# Substitutions in an antibody Fv modelled against acetolactate synthase

The starting design was an antibody Fv set against a helix and the neighbouring strands of acetolactate synthase from Oceanospirillales (possibly a single domain of it). All structures and binding outcomes here came from computation, not experiment.

Target: MPQFNLHLVARNTPGCLERILNTSRVRGFEIMNFSAKLDRNERYYQIDLAVNSQRSQQSLIMQLAKQYDIRELTPVKMKRMIRSVAI

Starting design: VH: EVQLVESGGGLVQPGGSLRLSCAASGFTFSKADMNWVRQAPGKGLEWVGEITSKRKGATTHYAESVKGRFTISRDDSKNSLYLQMNSLKTEDTAVYYCARAEIVFVNLRLIRRGLDPWGQGTTVTVSS VL: DIVMTQTPLSLSVTPGQPASISCKSSQSLVTKNGNTYLNWVLQKPGQSPQRLIYEASKRSSGVPDRFSGSGSGTDFTLKISRVEAEDVGVYYCMQSLSDPTFGQGTKLEIK

Co-folded model of the target and the binder:
């Protein structure tokens, strides 16, 4: 099952994190990892989202890009790495 | 040629109302997030507010100094942006510009590149 | 709000000489992806603002290559390699990471 990694910058508005998660899940993307870090001024979240789906990454990106909270959205490329057993 | 043309400025008394218009051409207005920015006489630039594209819900956001008094709207069938200004104060005296937020979507990346283009401005004077 | 601070506020330059304007932001304008949300805007006398530089260093269409932008994080610089008479006006830095905020402006004059 393909995994997709996205980095987002979202305005800290009520429900912004919930909308990102809900949009992903309702659209058939299983949340594998979600982390959100509020910046020092508490105005923006830096968000890392990892999802699994048979649906295209483009379909999720197009839906997330419609949300007014989203200021930046960037797919994170899969890195060719020597396998790590790290925790 | 991409153009933004503001109109509707004038002289108004404190407490009065005025509606500004911005006519857009040369780009797909319905897909654009639009902004109002003002410049008081002899002063710098101050963001007033935004309205997102209809696809994003035409959601509005305002600077604290105008919240509750100003309303941004759009009519995509007329390629027009509006600013309804109520309860005007002398501090609202300024040249008002409309500007397009340049948002690019390349290689599946969403990036904001600031405001481009800007209109030529319309002058609002709030005076007794 | 992200506060943008410009120095100098006024600059008088002999034609053909370089000019440099500094802009500092109250927080980083560079995201994890390496994207930078710093813009430079010029307002010529009697005209509306026009964008010169976006993403800190990229020139807008039609902007001469004597204009260059640099910087990262919170510190940014606009340089004009050789000032011409048409370059007079007020230069603003502006951030587009959040609701736009502007520097105070730097007035460029020819002496």
């Amino acid at each position: 099952m393909p995994q997709f990694n996205l980095h987002l910058v979202a305005r800290n508005t009520p429900g912004c994190l919930e909308r990102i998660l809900n949009t992903s899940r309702v659209r058939g993307f299983e949340i594998m990892n979600f982390s959100a870090k509020l910046d020092r001024n508490e105005r923006y979240y830096q968000i890392d989202l990892a999802v699994n789906s048979q649906r295209s990454q483009q379909s999720l990106i197009m839906q997330l890009a419609k949300q007014y909270d989203i200021r930046e959205l960037t797919p994170v490329k899969m890195k060719r790495m020597i396998r790590s057993v790290a925790i | 040629e991409v153009q933004l043309v503001e109109s509707g400025g004038g002289l108004v008394q404190p407490g009065g109302s005025l509606r500004l218009s911005c006519a857009a051409s040369g780009f797909t207005f319905s897909k654009a997030d639009m902004n109002w920015v003002r410049q008081a006489p002899g002063k710098g630039l101050e963001w007033v507010g935004e309205i997102t594209s209809k696809r994003k819900g035409a959601t509005t956001h305002y600077a604290e100094s105008v919240k509750g008094r100003f309303t941004i709207s759009r009519d995509d069938s007329k390629n027009s942006l509006y600013l309804q200004m109520n309860s005007l104060k002398t501090e609202d005296t300024a040249v008002y510009y409309c500007a397009r937020a340049e948002i690019v979507f390349v290689n599946l990346r969403l990036i904001r590149r600031g405001l481009d283009p800007w209109g030529q401005g319309t002058t609002v004077t709030v005076s007794s | 709000d992200i506060v943008m601070t410009q120095t100098p506020l006024s600059l008088s330059v002999t034609p053909g000489q370089p000019a440099s304007i500094s802009c500092k932001s109250s927080q980083s304008l560079v995201t994890k992806n390496g994207n930078t949300y710093l813009n430079w805007v010029l307002q010529k006398p009697g005209q509306s603002p026009q964008r010169l530089i976006y993403e800190a260093s990229k020139r807008s269409s039609g902007v001469p290559d004597r204009f260059s932008g640099s910087g990262s994080g919170t510190d940014f610089t606009l340089k004009i390699s050789r000032v011409e008479a048409e370059d007079v006006g007020v230069y603003y830095c502006m951030q587009s990471l959040s609701d736009p905020t502007f520097g105070q402006g730097t007035k460029l004059e020819i002496k």

With each chain numbered sequentially, heavy-chain CDR-H3 lay across the target helix at Q58 to A65 and the strand at R71 to P75. CDR-H2 met target K66 and Y68. Light-chain CDR-L1 gathered around target E72, while CDR-L3 reached target R11, Y44 and R71.

1. Heavy-chain L110I replaced a CDR-H3 leucine that rested on target A65 and L73 and shared a backbone hydrogen bond with L73. The variant was predicted to bind less avidly than the starting design. It had no reliable pose, but branching nearer the backbone may have disturbed the pairing with the strand.

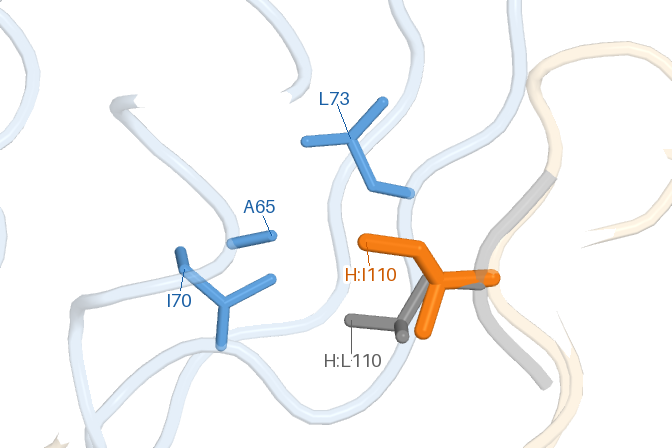
Heavy-chain L110I, with the old side chain in gray, the new one in orange, and target A65, I70 and L73 in blue. Each close-up shows one of several predicted models, with close polar atoms joined by dashes; the description keeps to bonds found in a majority of the models.

2. Heavy-chain R55Y removed a CDR-H2 arginine lying against the like-charged target K66, and light-chain Y37S removed a CDR-L1 tyrosine hydrogen-bonded to target E72. Predicted binding stayed about level, and neither substitution was kept. Y55 found no stable partner and S37 only grazed E72, so relief of repulsion may have offset lost contacts.

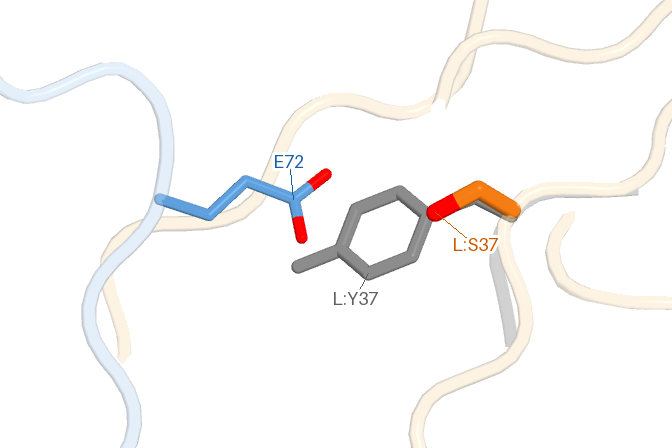
Light-chain Y37S beside target E72, with the old binder laid onto the new pose.

3. Heavy-chain L108G and R112G stripped two CDR-H3 side chains, the first touching target Q58, I61 and P75, the second target R71. Affinity was estimated to be lower than the current lead's. The placement was uncertain, and either lost packing or a more flexible loop could have been responsible.

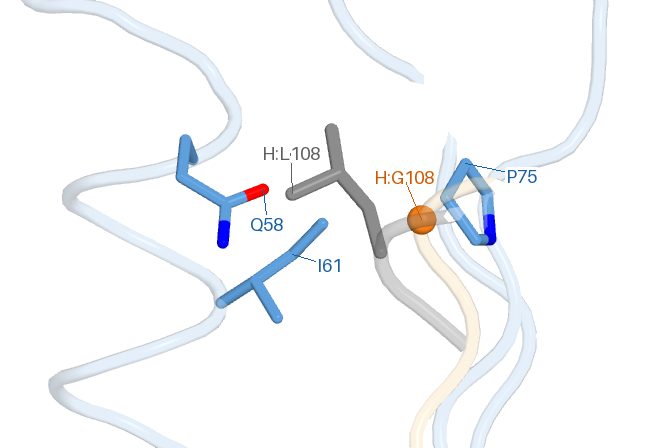
Heavy-chain L108G with target Q58, I61 and P75.

4. Heavy-chain L110W enlarged the residue on target A65 and L73, while light-chain Q27R replaced a CDR-L1 hydrogen-bond partner of target N41. The variant was expected to bind far less avidly than the current lead. No dependable pose emerged. Tryptophan may have crowded the site, although its effect was not isolated.

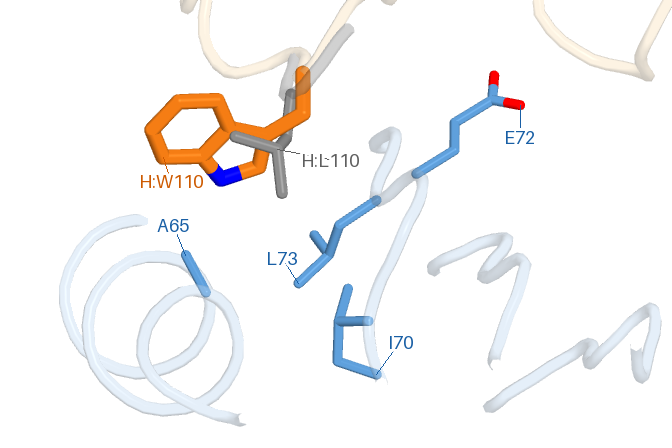
Heavy-chain L110W among target A65, I70, E72 and L73.

5. Heavy-chain L108Y changed the leucine on target Q58, I61 and P75, and light-chain N35V changed a CDR-L1 asparagine hydrogen-bonded to target E72. Modelled binding held roughly steady, leaving the lead unchanged. Y108 lay against target Q58, I61 and M62, whereas V35 made no lasting contact. The helix apparently had room for an aromatic ring.

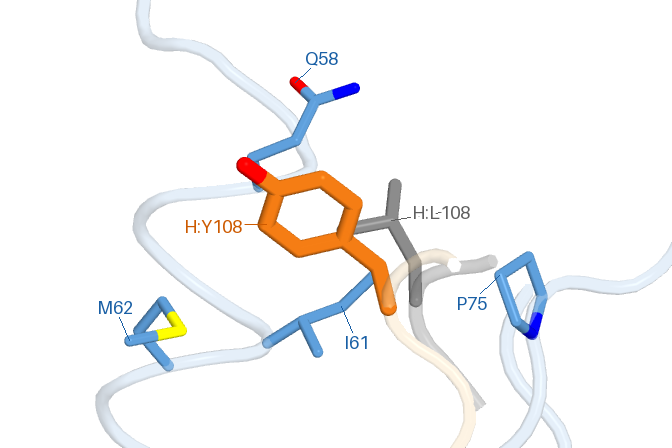
Heavy-chain L108Y with target Q58, I61, M62 and P75.

6. Heavy-chain K56Y replaced a CDR-H2 lysine that leaned on target K66. Estimated affinity was below that of the current lead. The variant could not be placed reliably, so its contacts offered no explanation.

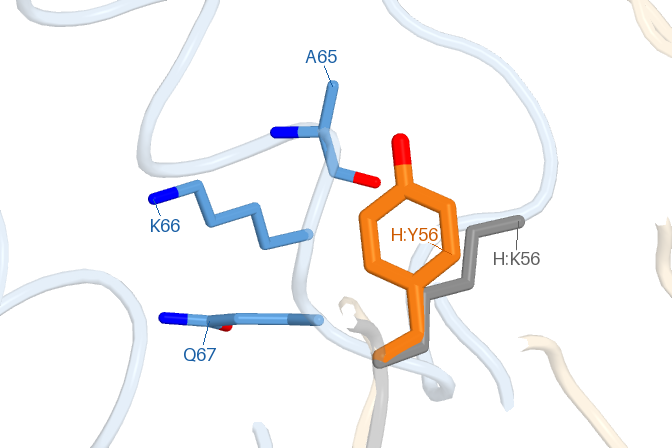
Heavy-chain K56Y near target A65, K66 and Q67, with the variant laid onto the earlier pose.

7. Heavy-chain F105S and L108V shrank two CDR-H3 residues, the phenylalanine on target I61 and M62 and the leucine on target Q58, I61 and P75. The variant was predicted to bind much less avidly than the current lead. Its pose was unresolved. Together, the substitutions probably left too little nonpolar surface to cover the helix.

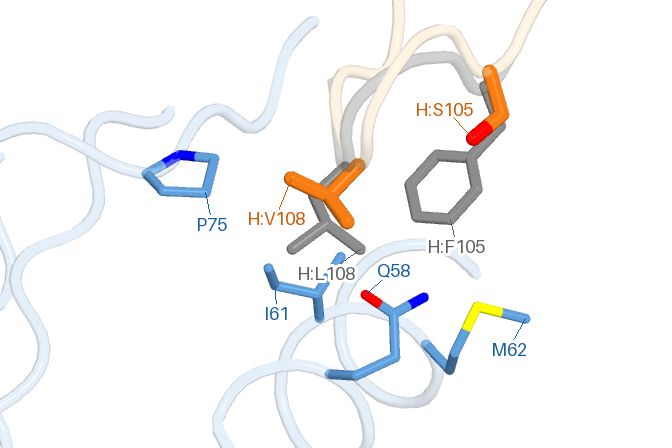
Heavy-chain F105S and L108V with target Q58, I61, M62 and P75.

8. Heavy-chain L110H put an imidazole ring where leucine had met target A65 and L73. Computed binding dropped sharply. No trustworthy contacts could be read, but a polar, flat ring plausibly suited this nonpolar spot poorly.

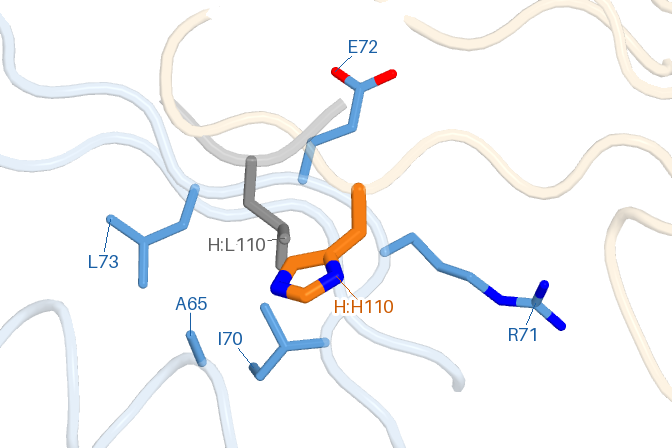
Heavy-chain L110H among target A65, I70, R71, E72 and L73.

9. Heavy-chain L110V shortened the same leucine between target A65 and L73. Affinity was estimated to be lower than the current lead's, and the pose was again uncertain. Valine, like isoleucine, branches at the beta carbon, suggesting that shape mattered here as well as hydrophobicity.

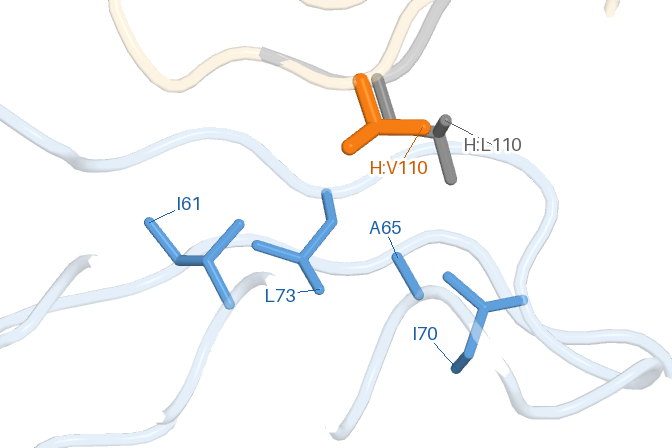
Heavy-chain L110V with target I61, A65, I70 and L73.

10. Heavy-chain L110E placed an acid at the contact with target A65 and L73, and light-chain Y37M removed the hydroxyl bonded to target E72. The variant was expected to bind far less avidly than the current lead. It lacked a credible pose. Burying a charge was a likely cost, though the methionine may have contributed.

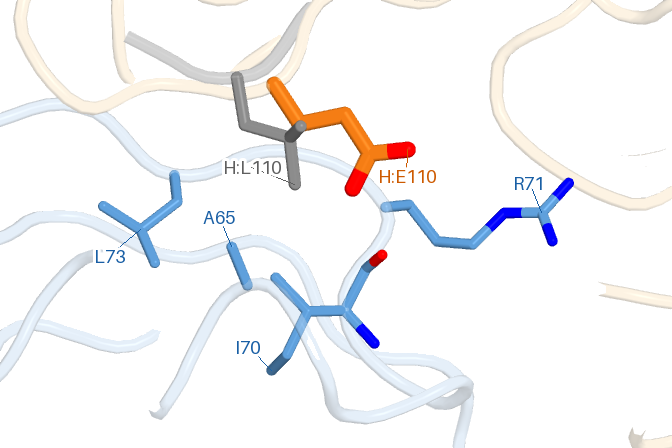
Heavy-chain L110E near target A65, I70, R71 and L73, with the variant laid onto the earlier pose.

11. Heavy-chain R109L replaced the CDR-H3 arginine resting on target T74. Predicted binding went down. With no reliable placement, the cause was unclear, although a wholly nonpolar side chain may have been a poor neighbour for that threonine.

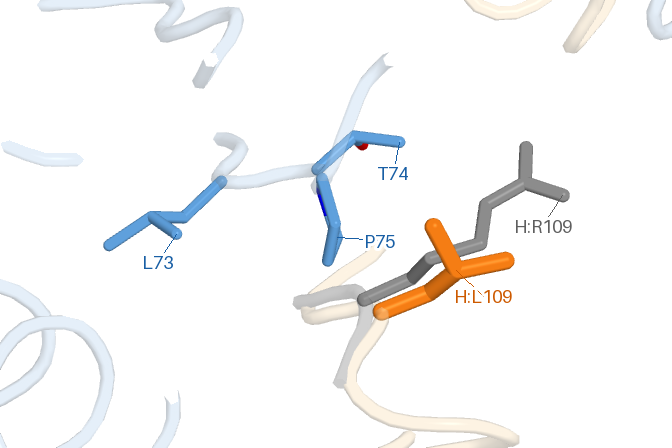
Heavy-chain R109L beside target L73, T74 and P75.

12. Heavy-chain E50A removed a CDR-H2 acid that only brushed target R71, and light-chain T31S trimmed a CDR-L1 threonine that touched target V9 and hydrogen-bonded to E72. Estimated affinity was higher, and this variant became the current lead. S31 kept the E72 bond, and A50 grazed target Y68. Heavy-chain F105 gained contact with target A65, and heavy-chain R112 bonded to the backbone of target I70. This resettling may have helped, but neither substitution could be credited alone.

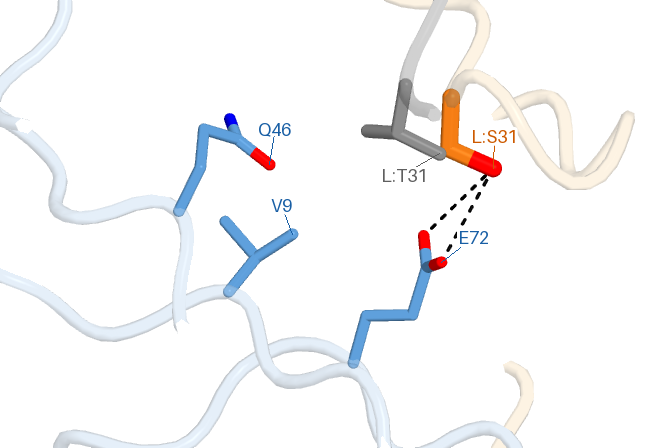
Light-chain T31S with target V9, Q46 and E72.

13. Heavy-chain R112D reversed the charge of an arginine that lay against target R71 and hydrogen-bonded to the backbone of I70 and R71. The variant was predicted to bind far less avidly than the current lead, and its pose was undetermined. Although opposite in charge to R71, aspartate probably lacked the necessary reach, and its side chain could not donate those bonds.

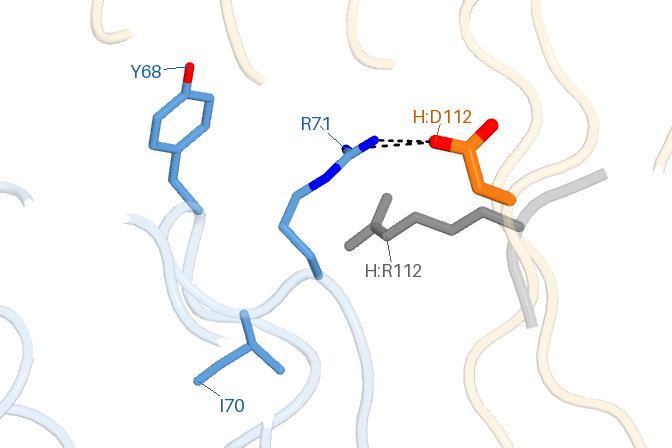
Heavy-chain R112D with target Y68, I70 and R71.

14. Heavy-chain A50E restored glutamate where alanine had skimmed target Y68. Light-chain S98Q lengthened a CDR-L3 serine hydrogen-bonded to target Y44 and, through its backbone, to R71. Modelled binding went up, and both substitutions were carried forward. E50 now formed a salt bridge with target R11, while Q98 reached target N41 with a hydrogen bond and stayed in contact with Y44 and R71. Either new polar link could have contributed.

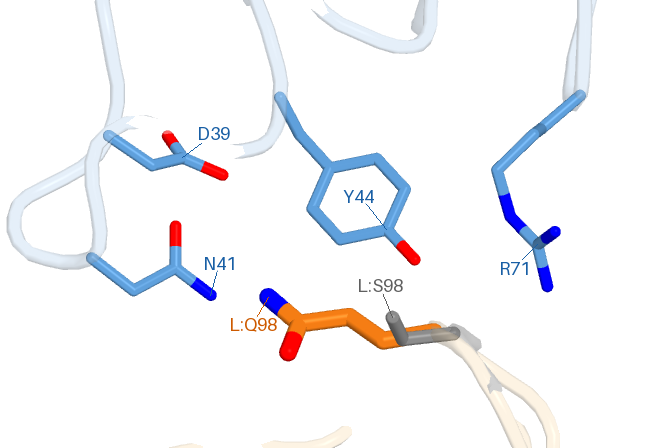
Light-chain S98Q with target D39, N41, Y44 and R71, with the old binder laid onto the new pose.

15. Heavy-chain R112F exchanged the arginine alongside target R71 for an uncharged ring. Affinity was estimated to be far lower than the current lead's. F112 still lay on R71, but light-chain L97 lost its backbone hydrogen bond to that residue. New contacts elsewhere apparently did not compensate, suggesting that this position needed arginine's long, polar side chain.

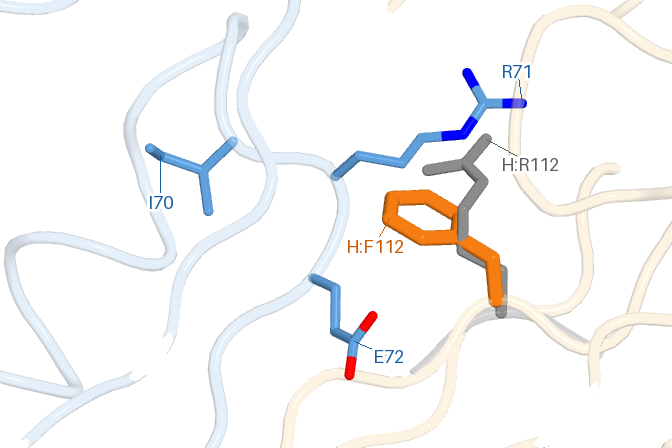
Heavy-chain R112F with target I70, R71 and E72.

16. Heavy-chain R109T put a small hydroxyl-bearing residue in place of the arginine on target T74. The variant was expected to bind more avidly than the current lead and replaced it. T109 kept the T74 contact, while light-chain N33 and Y37 lost hydrogen bonds to target T74 and E72, respectively. The contacts did not explain the gain, though threonine's preference for an extended backbone may have helped.

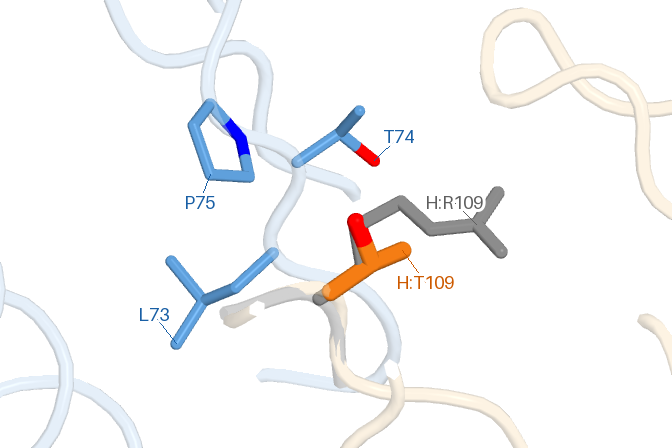
Heavy-chain R109T beside target L73, T74 and P75.

The best design overall was variant 16, carrying heavy-chain R109T and light-chain T31S and S98Q, with heavy-chain E50 restored. It was predicted to bind far better than the starting design, although its modelled interface was only moderately certain.

Final design: VH: EVQLVESGGGLVQPGGSLRLSCAASGFTFSKADMNWVRQAPGKGLEWVGEITSKRKGATTHYAESVKGRFTISRDDSKNSLYLQMNSLKTEDTAVYYCARAEIVFVNLTLIRRGLDPWGQGTTVTVSS VL: DIVMTQTPLSLSVTPGQPASISCKSSQSLVSKNGNTYLNWVLQKPGQSPQRLIYEASKRSSGVPDRFSGSGSGTDFTLKISRVEAEDVGVYYCMQSLQDPTFGQGTKLEIK

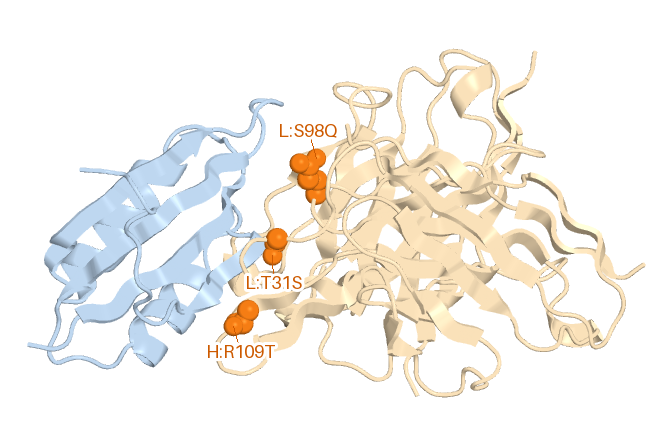
The final complex, with the target in pale blue, the binder in pale orange, and side chains that differ from the start as orange spheres.

The predictions favored a binder anchored by heavy-chain CDR-H3. Bulky F105 and L108 covered the helix around target I61, and tyrosine appeared tolerable at 108. Leucine at heavy-chain 110, paired with the backbone of target L73, outperformed every replacement tried. Arginine was preferred at heavy-chain 112 despite the like charge of target R71, and threonine did best at heavy-chain 109.

Around this core, the favored design used polar contacts: light-chain S31 and N33 with target E72, light-chain Q98 with target N41, and the acids heavy-chain E50 and light-chain D99 with target R11. In the heavy chain, the predictions argued against shrinking 105 and 108 together, beta-branched, aromatic or charged residues at 110, aspartate or phenylalanine at 112, leucine at 109 and tyrosine at 56.